Designing a nanobody against the dehydrogenase YdfG

Target, the NADP-dependent 3-hydroxy acid dehydrogenase YdfG from Dyadobacter (possibly a single domain): MSKNIIVSGASGGLGKDVVNKLAGGENNLYVTFGSKKVDTFQDLENVTSQVVDLTDQDAAMNFVNATIEKAGTIQAGIFLAGGYAPGNLHATDDALLEKMFNINFFTAFHLVKPLMKHFETTGGGQFIFIGARPALEADQGKGNFAYALSKSLVFKMAEFINSEGKSKNITATVIVPSTIDTPMNREAMPDADFSKWVSGTDIAENIAFVLSESGAKLRETVLKVYNNG

Starting nanobody: QVQLQESGGGLVQAGGSLRLSCTYSGQVDDNNAFGWFRQAPGKERETVATISEALDLIQYADAVKGRFTISRDNAKDTVYLEMNSLKPEDTAVYYCASWNSRTPPPPPLNWGQGTQVTVSS

In silico complex, binder last:
């Protein structure tokens, strides 16, 4: 019922919605910010915030170990950290690839590795990743080559976790949003039918379901939260 | 909202130079990235150059590398594209765009209206 949950990238576009939804339940949240601490969650007694450079493997491992020491048992990790840059193959160089891999894959991997060991010794746990539609649909991904490739590694990592975790009560779920209804996106697409989109709250509600008793029985889940977009 | 206005397009002879400017306004934070894109007749819009301070990243399409330079002047709220050694193949409508480099999933880009660049041989 009550859970200790790591949430990475909590200052990003989905972070407020996810943290607020989960903090409203019986959970203790251990959240990370990338480079700058914000006061967003200061009023929430069940949220502990820390600035962690998740591209640094040792910093991420130290964060997980310190969180385990404080919380005892962690039941879930939700990995929201990420970044985006456009470009097709002909506009992609090694620097862009390395940047996208670091921000979208390694920030998650650095947390997965110590948490997998923890879940194996504590009787299970849940990983929740944020996927991307361009990683699933090559025609949509070719204009975002490095980004889509970096996100494709997240889907493959989830597959490996699910395979290794089947006998260990460990699962990985990939939440795949489409266009999220935000003021910024409305202004960028003022003529769009906003009723076809999803909200950050809709994404947070789906994450909360995956964490529920019934949702925890899901395995190998790629949850496409597209509405009609 | 970030509003974008391009200027500096026109007709230029092959081998010449041109400077495009994109003045931005509105709510711009540390995560806003900018880029120049182009669309030639009958072709898809393609990335020319991008600049992201949050990601510490500047990138160029292969076709323009070494000839074009993107830069950002925060004091003037302007992104520039310096275009040197222009070729007829560079003829296109050039668009400025901005996006938040931290929003999931890939954000819709916020586009300017475009400026025509024509390179005559």
């Amino acid at each position: 019922m009550s859970k200790n949950i790591i949430v990475s990238g909590a200052s990003g576009g989905l972070g407020k919605d996810v943290v607020n939804k989960l903090a409203g339940g019986e959970n203790n949240l251990y959240v990370t910010f990338g480079s700058k601490k914000v006061d967003t969650f200061q009023d929430l007694e069940n949220v502990t915030s820390q600035v962690v450079d998740l591209t640094d493997q040792d910093a991420a491992m130290n964060f997980v170990n310190a969180t385990i020491e404080k919380a005892g048992t962690i039941q879930a990790g939700i990995f929201l950290a990420g970044g985006y840059a456009p470009g097709n193959l002909h506009a992609t160089d090694d620097a862009l690839l390395e940047k996208m891999f670091n921000i979208n894959f390694f920030t998650a991997f650095h947390l997965v590795k110590p948490l997998m060991k923890h879940f194996e010794t504590t009787g299970g746990g849940q990983f929740i990743f944020i996927g991307a539609r361009p990683a699933l649909e090559a025609d949509q991904g070719k204009g975002n080559f490095a980004y889509a490739l970096s996100k494709s590694l997240v889907f493959k990592m989830a597959e490996f976790i699910n395979s290794e975790g089947k006998s260990k009560n460990i699962t990985a779920t990939v939440i795949v949003p489409s266009t999220i209804d935000t003021p910024m996106n409305r202004e960028a697409m003022p003529d769009a039918d906003f009723s076809k989109w999803v909200s950050g709250t809709d994404i947070a509600e789906n994450i909360a379901f995956v964490l529920s008793e019934s949702g925890a029985k899901l395995r190998e889940t790629v949850l496409k939260v597209y509405n009609n977009g | 909202q970030v509003q974008l206005q391009e200027s500096g397009g026109g007709l230029v002879q092959a081998g010449g130079s041109l400077r495009l400017s994109c003045t931005y306004s509105g709510q711009v934070d540390d995560n806003n990235a900018f880029g120049w894109f182009r669309q030639a007749p009958g072709k898809e819009r393609e990335t020319v150059a991008t600049i992201s301070e949050a990601l510490d990243l500047i990138q160029y399409a292969d076709a323009v590398k070494g000839r074009f330079t993107i830069s950002r002047d925060n004091a003037k709220d302007t992104v520039y594209l310096e275009m040197n050694s222009l070729k007829p193949e560079d003829t296109a409508v050039y668009y400025c765009a901005s996006w938040n480099s931290r929003t999931p999933p890939p954000p819709p880009l916020n586009w300017g209206q475009g400026t025509q660049v024509t390179v005559s041989s």

Residues are numbered sequentially along each chain, without an antibody numbering scheme. The nanobody's CDR3 lies among target L14, Y84, P134, Y147 and I180. CDR2 meets the helix carrying target L96 and K99, and the framework rests against the target loop from P86 to D93.

All structures and binding outcomes here are computed predictions, not measurements. Each candidate makes substitutions in the best design so far and is compared with it.

1. Q: In CDR3, P107 packs on target Y84, while L109 grazes target Y84 and A188. Do P107L and L109V together damage predicted binding? A: They do, so both are dropped. L107 still meets target Y84, but binder P105 and P106 trade some of their contacts for others. Proline restricts the backbone, so removing it may unsettle the loop, though V109 could also contribute.

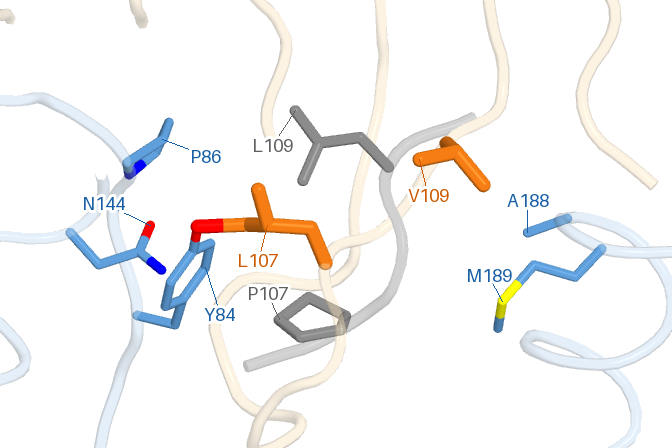
P107L and L109V near target Y84, P86 and A188, with old side chains gray, new ones orange and target residues blue. In every panel, a dashed line is a polar contact in that particular model; the text goes by what most predictions agree on, which may be fewer bonds.

2. Q: L109 makes only glancing contact with target Y84 and A188. Could L109F boost modeled affinity? A: Yes, predicted binding improves, and the substitution is kept. F109 packs on target Y84 and P86. Aromatic rings pair well with tyrosine and proline, which probably explains the gain in this setting.

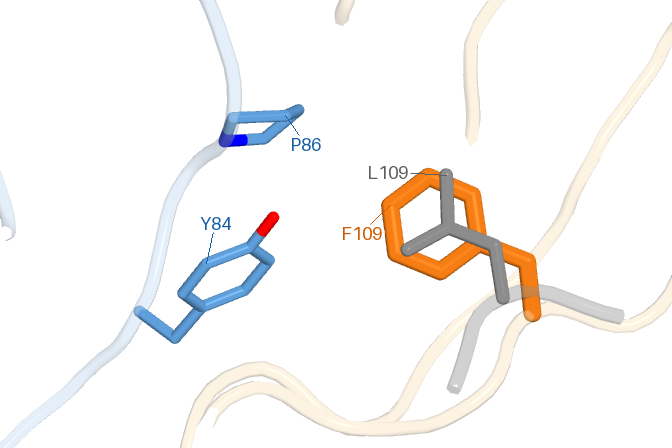
L109F beside target Y84 and P86.

3. Q: W99 and F109 in CDR3 both pack on target Y84 and P86. With W99F and F109M, should we expect improvement? A: No, expect a decline; neither is kept. F99 retains both partners, but M109 packs only on target P86. Shrinking one ring and removing the other may leave this patch less well covered.

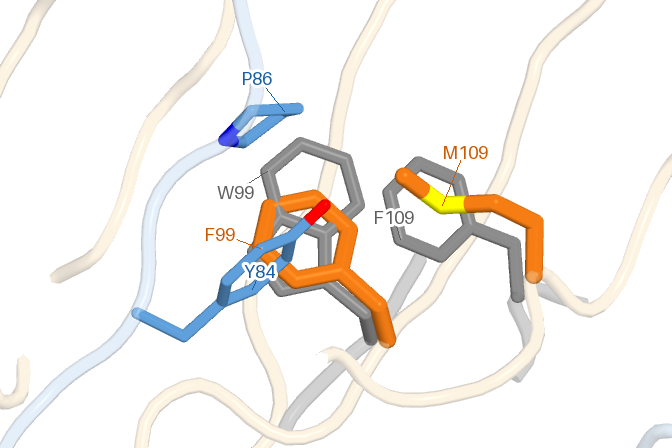
W99F and F109M beside target Y84 and P86.

4. Q: In CDR3, R102 hydrogen-bonds to the backbone of target G82, and the backbone of P104 bonds to target Y147. Would R102I with P104A be expected to raise or lower binding? A: Raise it, most likely, and both carry forward. I102 makes little contact, but A104 packs on target L80 and I130, and its backbone bonds to target Y147 and K151. Binder T103 gains backbone hydrogen bonds with target G82 and G83. The pair seems to let the loop settle more snugly.

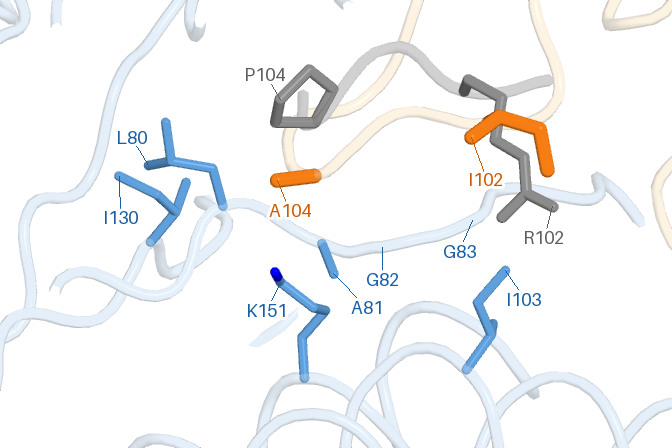
R102I and P104A among target L80, G82, G83, I130 and K151.

5. Q: T103 pairs with the backbone of target G82 and G83, and P107 packs on target Y84. With T103V and P107Y, would computed binding suffer? A: Yes, it is predicted to, and both are discarded. Y107 reaches target Y147 as well as Y84, but V103 loses the backbone pairing, and binder A104 loses target I130 and Y147. A side-chain change cannot directly remove backbone bonds, so the loop has probably shifted.

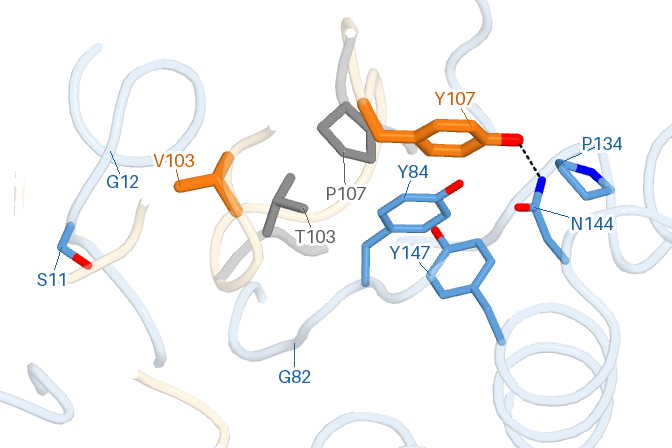
T103V and P107Y near target G12, G82, Y84 and Y147.

6. Q: P107 rests on target Y84, and P108 on target M184 and N185. How does a candidate with P107R and P108K compare in modeled affinity? A: It is predicted to fall far short and is set aside. R107 still touches target Y84 and K108 packs on target N185 and M189, but binder T103 loses its backbone pairing. Replacing adjacent prolines with flexible, positive residues may disrupt the loop's shape.

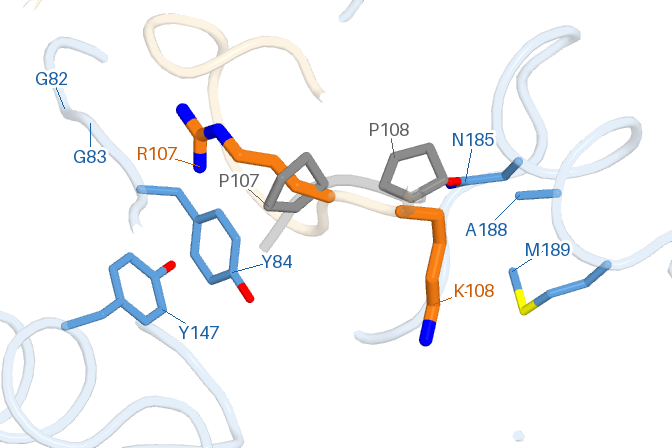
P107R and P108K near target Y84, N185 and M189.

7. Q: L55 in CDR2 packs on target K99 and bonds to it through its backbone; P106 in CDR3 packs on target Y84, P134 and Y147. Do L55E and P106T damage predicted binding? A: They do, severely, and are dropped. No reliable bound arrangement emerges, so there are no new contacts to read. Making both nonpolar residues polar may be costly, but their effects cannot be separated.

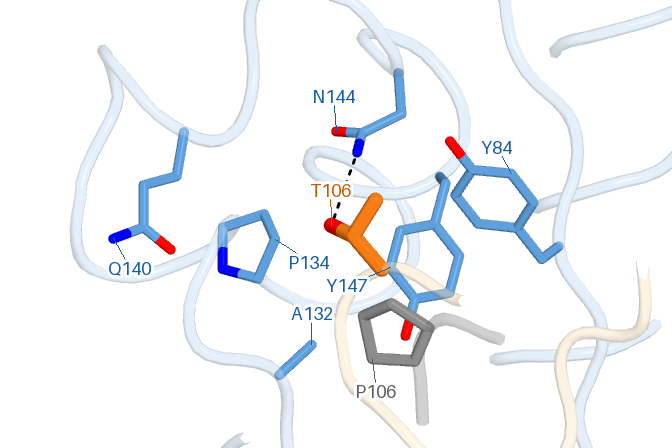
P106T near target Y84, P134 and Y147.

8. Q: N31 in CDR1 has no lasting target contact, and P105 in CDR3 only brushes target L14, I180 and nearby residues. Could N31D with P105E boost predicted affinity? A: Yes, it likely does, and both are kept. D31 and neighboring binder D30 form salt bridges with target K36, while E105 packs on target L14 and I180. Charge matching and a longer side chain may both help, although these contacts reveal no partner for the glutamate's charge.

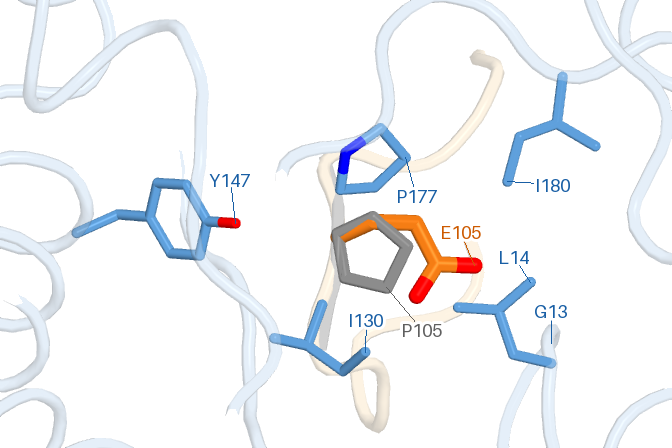
P105E among target L14, I130, Y147, P177 and I180.

9. Q: Q59 in CDR2 hydrogen-bonds to target D93 and packs on target L96. Should we expect Q59R to improve the binder? A: No, expect weaker binding; Q59 stays. R59 forms a salt bridge with target D93, but binder K65 loses its own, and binder L55 and L57 lose packing on target K99 and L96. Arginine appears to displace existing interactions as it makes a new one.

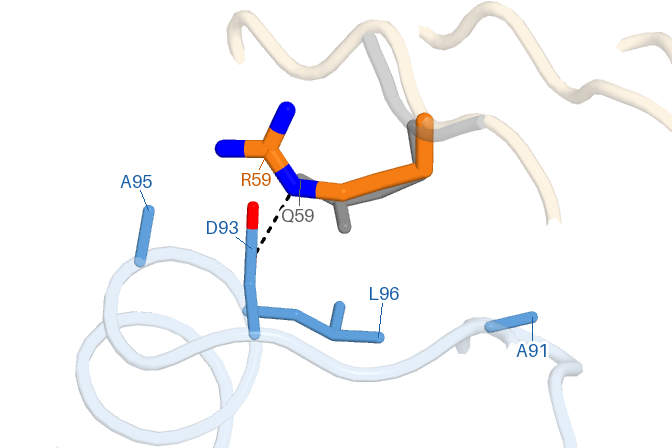
Q59R beside target D93 and L96.

10. Q: L55 contacts target K99, and S101 in CDR3 pairs with the backbone of target Y84. Would L55G with S101Q be expected to raise or lower binding? A: Lower it sharply, the prediction says, so neither is kept. Q101 preserves the backbone pairing, but G55 loses steady contact, and binder K65 parts from target D93. New salt bridges from binder E53 and D56 to target K99 apparently cannot compensate. Lost packing at 55 is a plausible cause, though glutamine may contribute.

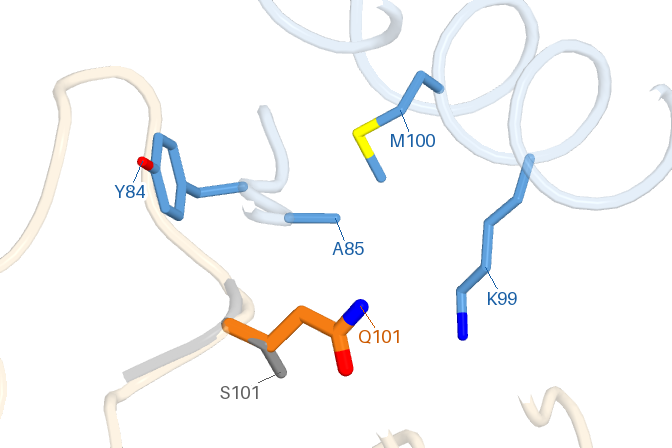
S101Q near target Y84, K99 and M100.

11. Q: D56 in CDR2 has no consistent target contact. With D56N, would modeled binding suffer? A: No, it is predicted to hold steady, and the best design so far stands. N56 just brushes target K99, and binder Q59 switches from target D93 to the backbone of target P86 and A91. The charge at 56 seems to matter little.

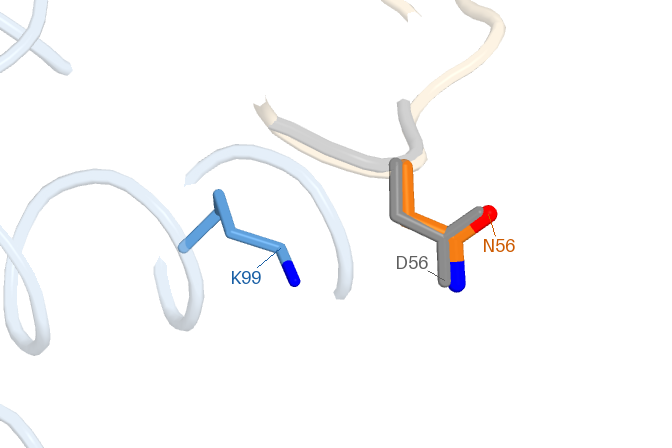
D56N near target K99.

12. Q: L55 lies against target K99, and E105 against target L14 and I180. How does a candidate with L55R and E105Q compare? A: Its predicted affinity falls short, so it is dropped. R55 and Q105 hydrogen-bond to the backbone of target G82 and G131 respectively, and each finds a different packing partner. Meanwhile, binder T103 loses its bond to target G82, and A104 leaves target I130. The new bonds may come at the expense of CDR3's fit.

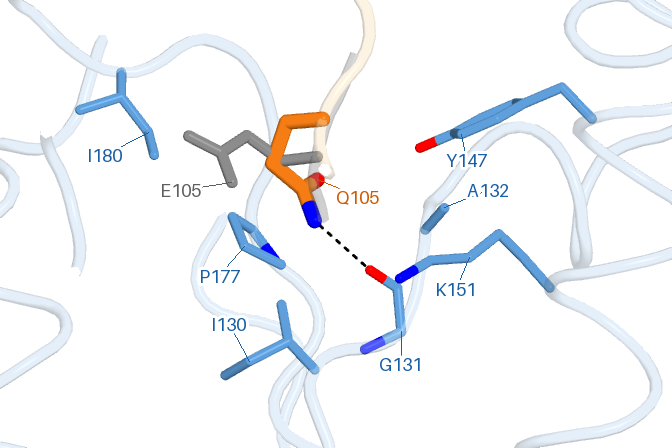
E105Q near target G131, P177 and I180.

13. Q: D29 in CDR1 forms a salt bridge with target K37, and S101 pairs with the backbone of target Y84. Do D29T and S101F damage computed binding? A: They do, and neither is kept. F101 retains the backbone pairing, but T29 has no stable contact. The missing salt bridge is a likely cost, although the bulk at 101 may also matter.

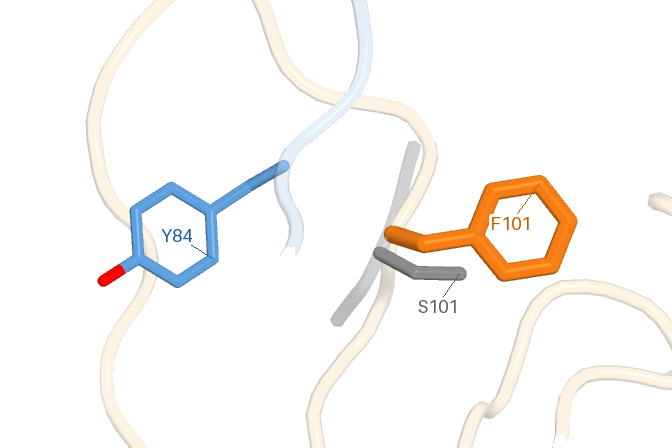
S101F beside target Y84.

14. Q: S101 bonds to the backbone of target Y84, and F109 packs on target Y84 and P86. Could S101A with F109L boost modeled affinity? A: No, predicted binding stays level, and the pair is not adopted. A101 keeps the backbone bond, while L109 only skims target Y84 and A188. The contacts do not explain why losing the ring is tolerated; alanine may compensate, or the ring may matter less after the intervening substitutions.

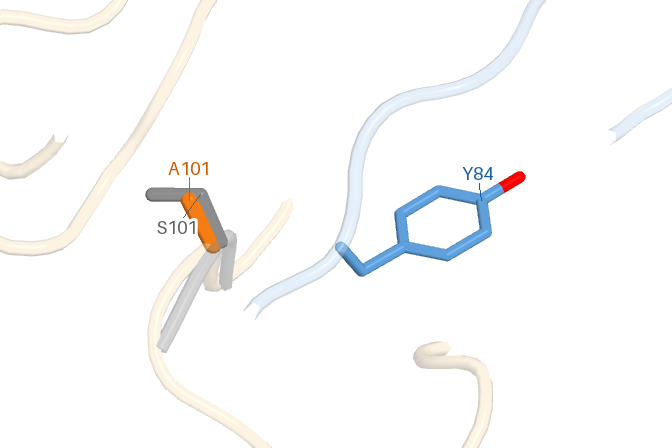
S101A beside target Y84.

15. Q: P108 packs on target M184 and N185. Should we expect P108E to improve the binder? A: No, expect no meaningful change; P108 stays. E108 packs on target T179, N185 and M189, apparently an even trade. Proline therefore seems dispensable here, suggesting that candidate 6 suffers from the change at 107, the positive charge, or the combination.

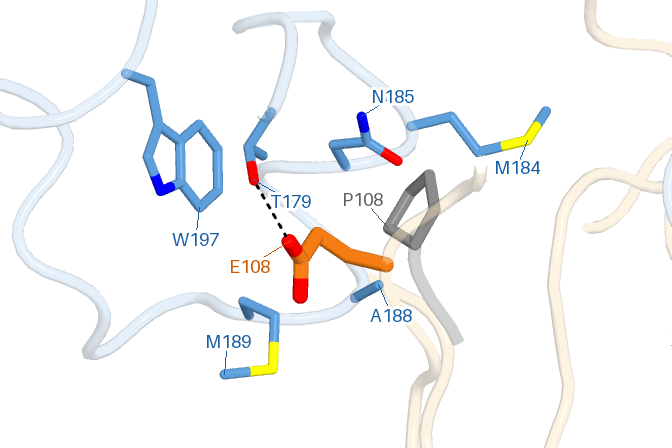
P108E near target T179, M184, N185 and M189.

16. Q: L55 packs on target K99 and bonds to it through its backbone. Would L55F be expected to raise or lower binding? A: Probably neither, so L55 remains. F55 packs on target G83, Y84, K99 and M100, while binder K65 loses its salt bridge to target D93. Another large nonpolar residue seems acceptable, but wider contact brings no predicted gain.

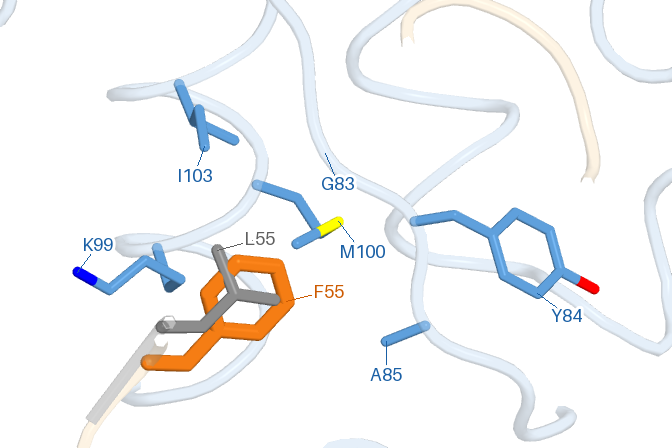
L55F among target G83, Y84, K99 and M100.

17. Q: D30 forms a salt bridge with target K36, and Q59 contacts target D93 and L96. With D30L and Q59K, would computed binding suffer? A: Yes, predicted binding weakens, and both are rejected. L30 loses steady contact. K59 bridges to target D93, but binder K65 loses that partner and binder T47 leaves target A91. Removing an acid from CDR1 and placing a competing positive charge at 59 could each contribute.

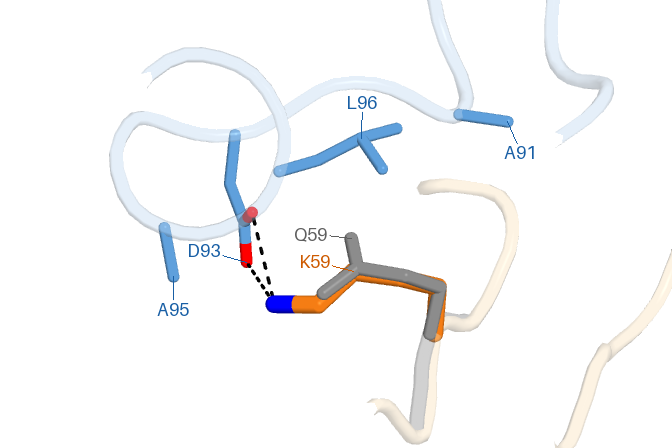
Q59K beside target A91, D93 and L96.

The best design overall is candidate 8, carrying N31D, R102I, P104A, P105E and L109F. It is predicted to bind far better than the starting nanobody, with a confidently modeled interface.

Final nanobody: QVQLQESGGGLVQAGGSLRLSCTYSGQVDDDNAFGWFRQAPGKERETVATISEALDLIQYADAVKGRFTISRDNAKDTVYLEMNSLKPEDTAVYYCASWNSITAEPPPFNWGQGTQVTVSS

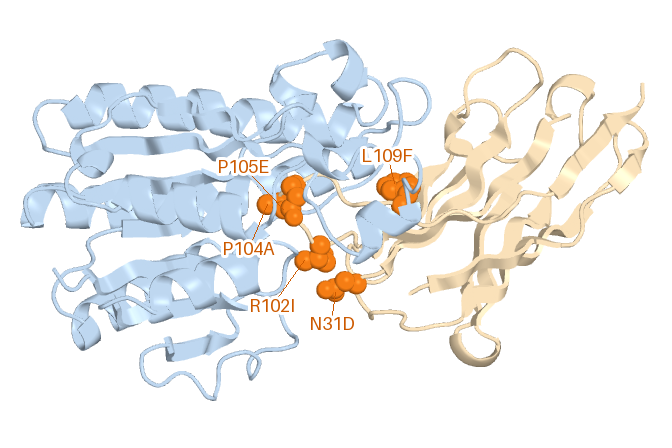
The final complex, with the target pale blue, the binder pale orange and side chains that differ from the start as orange spheres.

What does this target want from a binder? The predictions favor a CDR3 whose backbone hydrogen-bonds to target G82, G83, Y84, Y147 and K151. That fit comes with serine or alanine at binder 101, threonine at 103, a small alanine at 104, glutamate at 105 and prolines at 106 and 107. Aromatic W99 and F109 cover the patch at target Y84 and P86, although leucine at 109 is tolerated alongside A101.

Outside CDR3, the predictions favor aspartates at binder 29 to 31 facing target K36 and K37, a large nonpolar residue at 55 against target K99, and neutral glutamine at 59, with K65 bridging to target D93. Positions 56 and 108 have some latitude.

They disfavor a positive residue at 59, and combinations that remove CDR1 acids, put glycine or a charge at 55, enlarge 101, or replace P106 or P107. Most of these substitutions appear only in pairs, so their individual costs remain uncertain.